A histidine on a loop of the TssQ family T6SS-associated lipoprotein from Ottowia lay against three aromatic side chains of a 121-residue nanobody. That lipoprotein, possibly just one domain of it, was the target. All structures and binding changes here were computed, not measured.

Target sequence: MYAEGLRLYRAGRYDEAIARFAAVQAPTALRVQALKHTAFSYCVTNRLPSCQRAFQDALALAPGFRLSKAERGHPVWGPVFDKALLQSQPARRRR

Starting nanobody: QVQLVESGGGLVQAGGSLRLSCAASGFTISGSDSYWYRQAPGKEREWVAAILGSGGDIRYADSVKGRFTISRDNAKNTVYLQMNSLKPEDTAVYYCNVFVRLSNGLKRGYWGQGTQVTVSA

Numbering runs sequentially along each chain rather than by an antibody scheme. The histidine was target His74, met by the binder's Tyr35, Tyr37 and Trp47. The binder's CDR2 loop touched target Pro75, while CDR3 reached target Tyr14 and the stretch from Val44 to Arg47. Each mutation was made in the running best, initially this nanobody.

## Design 1: Lys107 to Tyr

In CDR3, Lys107 lay against target Thr45 and Asn46, sharing a backbone hydrogen bond with Thr45. According to the prediction, the Tyr variant bound far worse than the running best. It could not be placed reliably, so one can only infer that the ring suited this arrangement of CDR3 poorly.

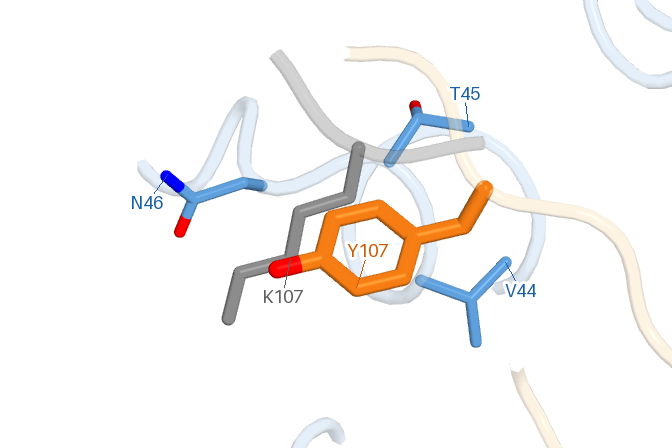
Lys107 to Tyr, with the old side chain gray, the new one orange, and target Val44, Thr45 and Asn46 blue. These views use one predicted model apiece and draw its polar contacts as dashes; only those that persist from model to model count as bonds in the text.

## Design 2: Arg108 to Phe

Arg108 in CDR3 had no consistent target contact. The predicted consequence of Phe was weakened binding. No dependable complex emerged, and the contacts did not explain the loss.

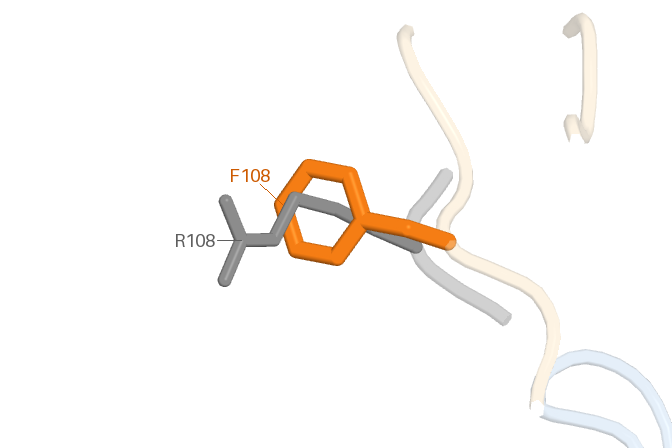
Arg108 to Phe, with no target residue near enough to draw.

## Design 3: Leu52 to Ile

Leu52 in CDR2 rested on target Pro75. Modelled affinity with Ile turned out about the same, and Leu was retained. Ile made no lasting contact, suggesting that this hydrophobic touch contributed little.

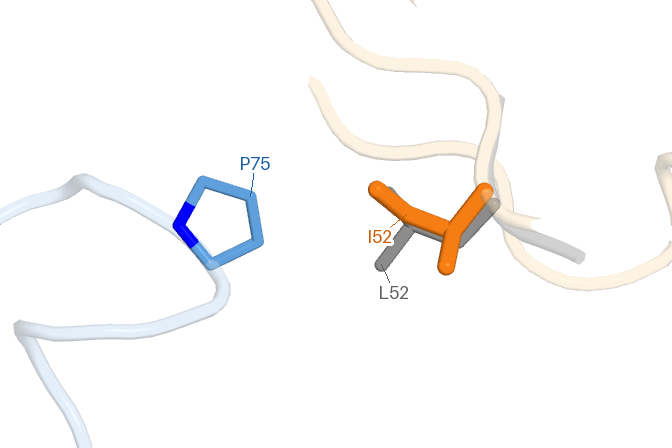
Leu52 to Ile beside target Pro75.

## Design 4: Ala50 to Tyr

Ala50 in CDR2 only grazed target Pro75. Carrying Tyr, the nanobody was predicted to bind far worse than the running best. Its placement was uncertain; a large ring may have lacked room where a methyl group had fitted.

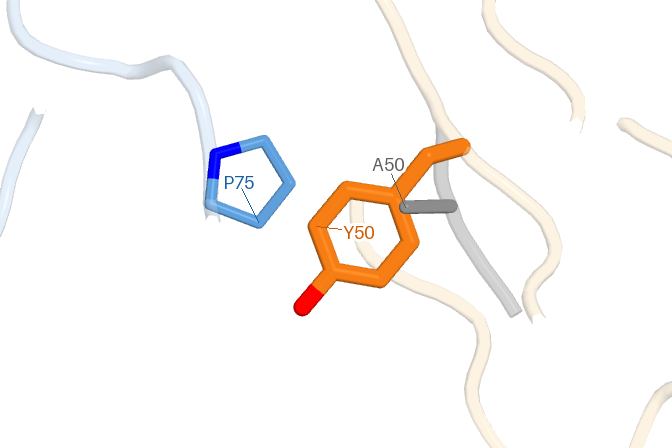
Ala50 to Tyr beside target Pro75.

## Design 5: Lys107 to Arg

This mutation kept the positive charge of Lys107, which touched target Thr45 and Asn46. The prediction had the Arg variant binding worse than the running best. No reliable geometry resulted, but charge alone apparently did not define what this position needed.

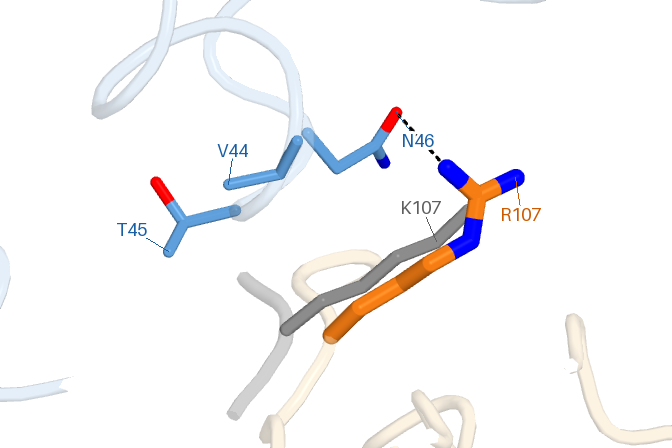
Lys107 to Arg near target Val44, Thr45 and Asn46.

## Design 6: Gly109 to Ile

Gly109 in CDR3 brushed target Gly12 and Tyr14. The computed consequence of Ile was greatly weakened binding, with no trustworthy fit. Glycine permits close approaches and unusual backbone angles, either of which Ile might have prevented.

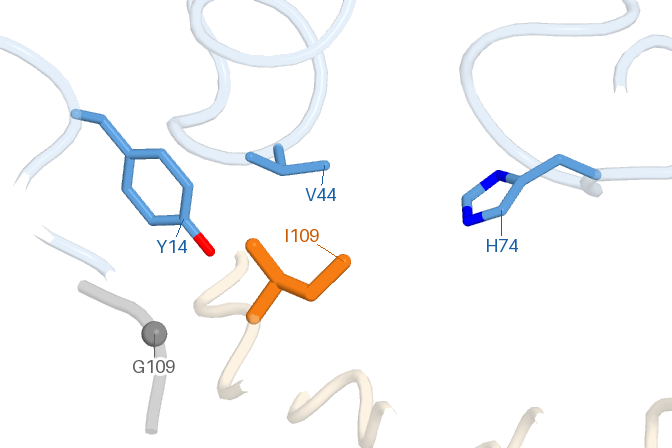
Gly109 to Ile near target Tyr14, Val44 and His74.

## Design 7: Gly105 to Asp

Gly105 in CDR3 made a backbone hydrogen bond to target Asn46. Predicted affinity with Asp turned out much lower. The complex was too uncertain to read, though the loop may have needed glycine's flexibility.

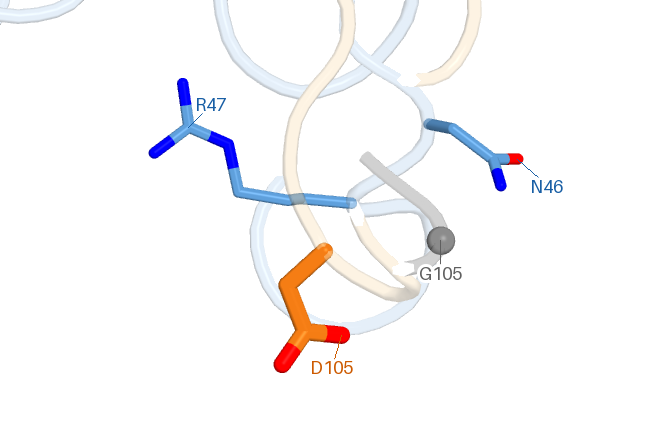
Gly105 to Asp, with the variant laid onto the earlier design's pose near target Asn46 and Arg47.

## Design 8: Phe99 to Asn

Phe99 in CDR3 pressed against target Tyr14 and Val44. Carrying Asn, the nanobody was predicted to bind better, and it became the running best.

Asn99 still touched target Tyr14 and now hydrogen-bonded to it. Elsewhere, binder Tyr37 settled against target His74, binder Glu46 met target Ala70, and the binder's Lys107 side chain bonded to the backbone of target Thr45. Binder Leu52, Gly105 and Leu106 lost their respective contacts with target Pro75, Asn46 and Arg47. A small neutral amide plausibly suited the partly polar tyrosine, although the wider rearrangement may also have contributed.

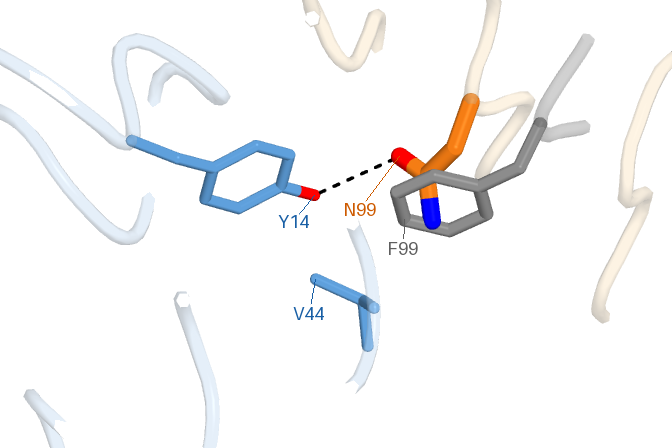
Phe99 to Asn beside target Tyr14 and Val44.

## Design 9: Lys107 to Tyr

With Asn99 in place, binder Lys107 touched and bonded to target Thr45 but sat near the likewise positive target Arg47. According to the prediction, the Tyr variant bound better, and it was carried forward as the running best.

Tyr107 lay against target Thr45 and Arg47 and made a backbone hydrogen bond to target Asp15. The neutral ring probably replaced repulsion with useful packing. The same mutation had fared badly alongside Phe99, so its predicted value depended on Asn99, perhaps through the altered seating of CDR3.

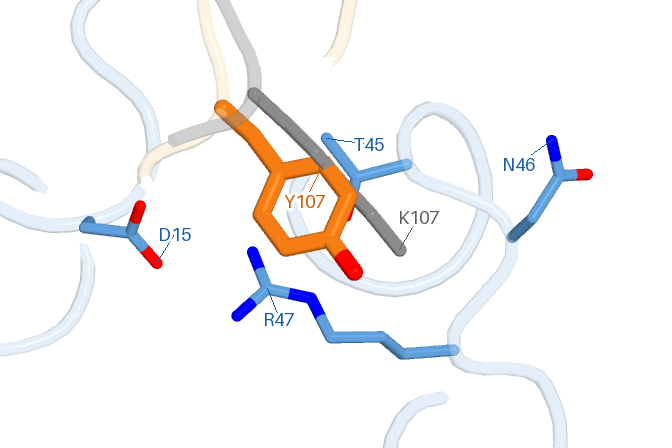
Lys107 to Tyr among target Asp15, Thr45, Asn46 and Arg47.

## Design 10: Gly109 to Gln

Binder Gly109 now shared a backbone hydrogen bond with target Gly12. The predicted consequence of Gln was sharply weakened binding.

Gln109 bonded instead to the backbone of target Tyr9, Arg10 and Ala11. Binder Tyr107 gained contact with target Tyr14 but lost its bond to Asp15, and binder Tyr37 lost its packing against target His74. Making room for the side chain probably cost more than the new bonds repaid, even though binder Glu44 no longer sat near the like-charged target Glu71.

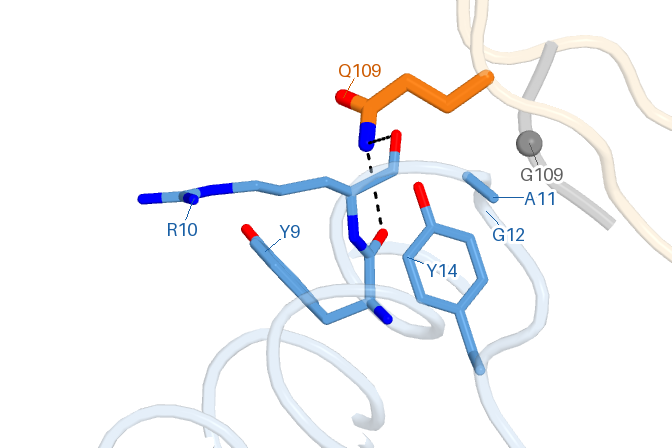
Gly109 to Gln near target Tyr9, Arg10, Ala11, Gly12 and Tyr14.

## Design 11: Gly109 to Ala

This mutation added just a methyl group to the backbone partner of target Gly12. Computed affinity turned out far lower, and no convincing complex formed. Even the smallest addition seemed too much here.

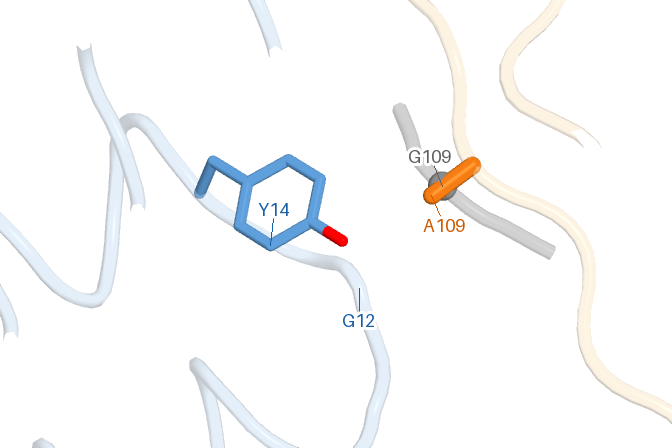
Gly109 to Ala beside target Gly12 and Tyr14.

## Design 12: Gly109 to Pro

The glycine bonded to target Gly12 was next replaced by proline. Carrying Pro, the nanobody was expected to bind far worse than the running best. Its position was unresolved. Proline restricts backbone angles and lacks an amide hydrogen, so it may have disrupted the pairing.

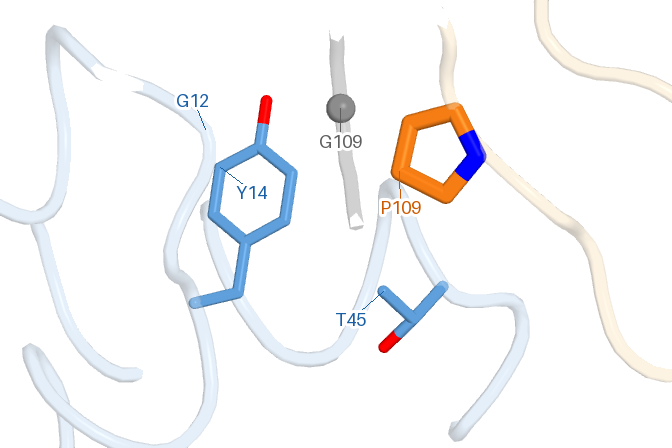
Gly109 to Pro near target Gly12, Tyr14 and Thr45.

## Design 13: Asn99 to Glu

Binder Asn99 touched and hydrogen-bonded to target Tyr14. In the prediction, the Glu variant bound far worse than the running best.

Glu99 kept both interactions and also reached target Val44, but binder Tyr107 lost its hold on target Asp15 and Arg47. Extra length or a partly buried charge may have unsettled the loop; a hydrogen bond to the tyrosine was evidently not enough.

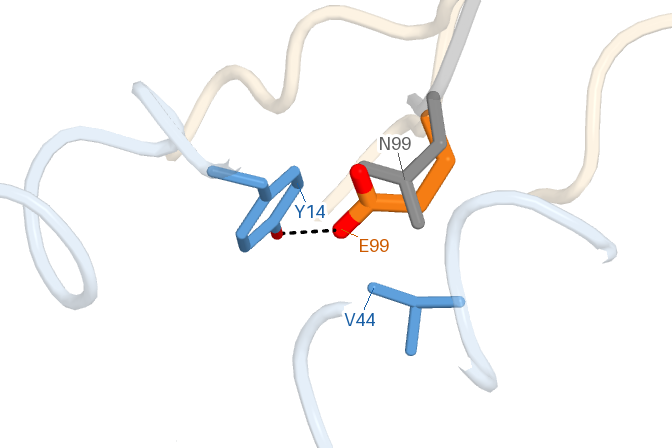
Asn99 to Glu beside target Tyr14 and Val44.

## Design 14: Gly109 to Leu

Here a hydrophobic residue replaced the glycine paired with target Gly12. The modelled consequence was much weaker binding.

The nanobody shifted, and the Leu109 backbone paired with target Ala11 instead. As with Gln, binder Tyr37 lost its packing against target His74, and binder Tyr107 its bond to target Asp15. Similar losses with polar and hydrophobic side chains suggested a problem of shape.

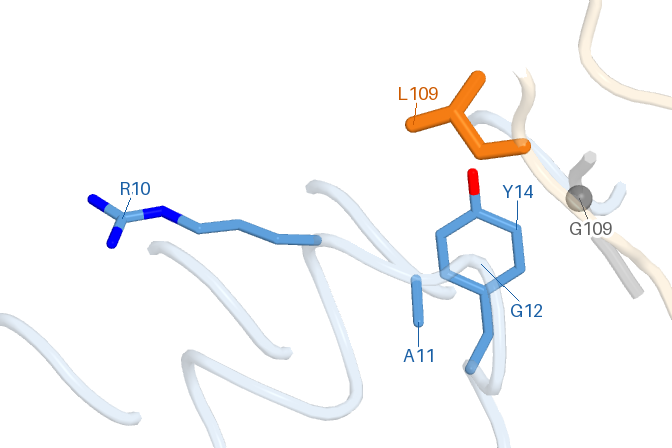
Gly109 to Leu near target Arg10, Ala11, Gly12 and Tyr14.

## Design 15: Leu106 to Pro

Leu106 in CDR3 leaned on target Asp15. Predicted affinity with Pro turned out lower. Pro106 only skimmed target Asp15 and Arg47, and binder Tyr107 lost its interactions with both. The rigid ring probably bent the loop enough to displace its neighbour.

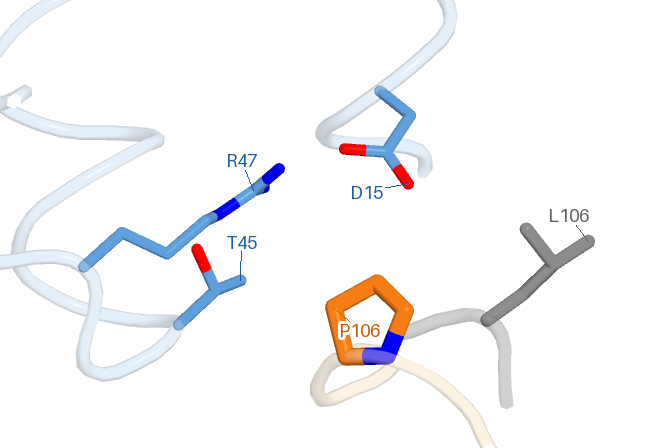
Leu106 to Pro, with the old binder laid onto the new pose near target Asp15, Thr45 and Arg47.

## Design 16: Gly109 to Ile

This mutation returned with Asn99 and Tyr107 present and Gly109 bonded to target Gly12. Carrying Ile, the nanobody was predicted to bind far worse than the running best. It found no clear placement, consistent with a need for glycine's small size or backbone freedom.

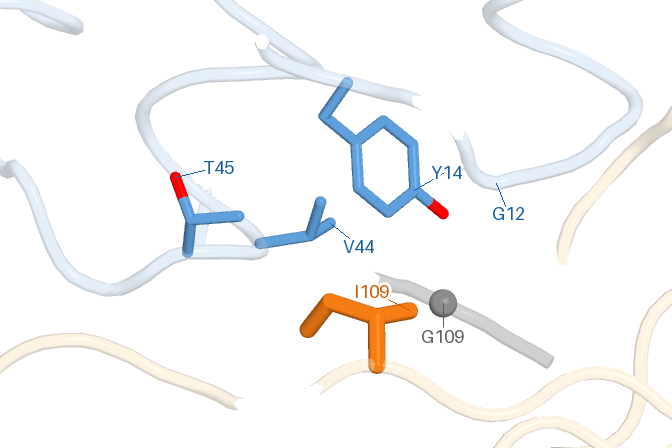
Gly109 to Ile near target Gly12, Tyr14, Val44 and Thr45.

## What the predictions favored

Design 9 was the overall best, combining Phe99 to Asn with Lys107 to Tyr. It was predicted to bind far better than the starting nanobody, with a confidently modelled interface.

Final nanobody: QVQLVESGGGLVQAGGSLRLSCAASGFTISGSDSYWYRQAPGKEREWVAAILGSGGDIRYADSVKGRFTISRDNAKNTVYLQMNSLKPEDTAVYYCNVNVRLSNGLYRGYWGQGTQVTVSA

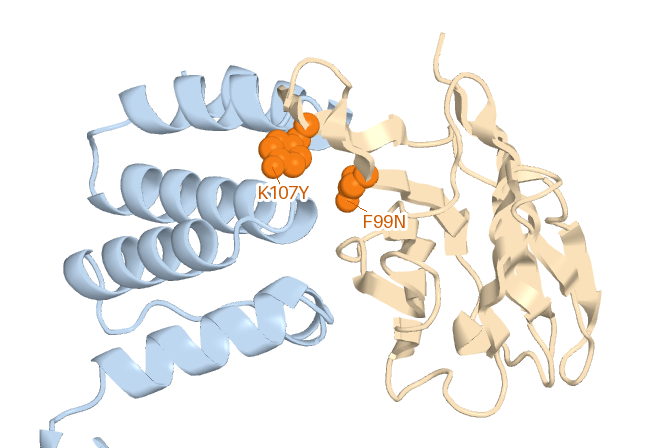
The final complex, with the target pale blue, the binder pale orange, and the changed side chains, Asn99 and Tyr107, as orange spheres.

One part of the modelled interface rested on the binder's aromatic Tyr35, Tyr37 and Trp47 around target His74. Nearby, binder Arg59 bonded to the backbone of target Pro75, binder Glu44 bonded to target Ser68, and binder Glu46 touched target Ala70. None of these positions was mutated, so their preferences remained untested.

In CDR3, the predictions favored a small neutral amide at 99 facing target Tyr14 and, with that in place, Tyr107 against target Thr45 and Arg47. They preferred Leu over Pro at 106 beside target Asp15, and above all Gly109 against the backbone of target Gly12.

They argued against every replacement tried at binder position 109 and against Glu at 99. In the starting nanobody, they also disfavored Tyr at 50, Asp at 105, Arg or Tyr at 107, and Phe at 108.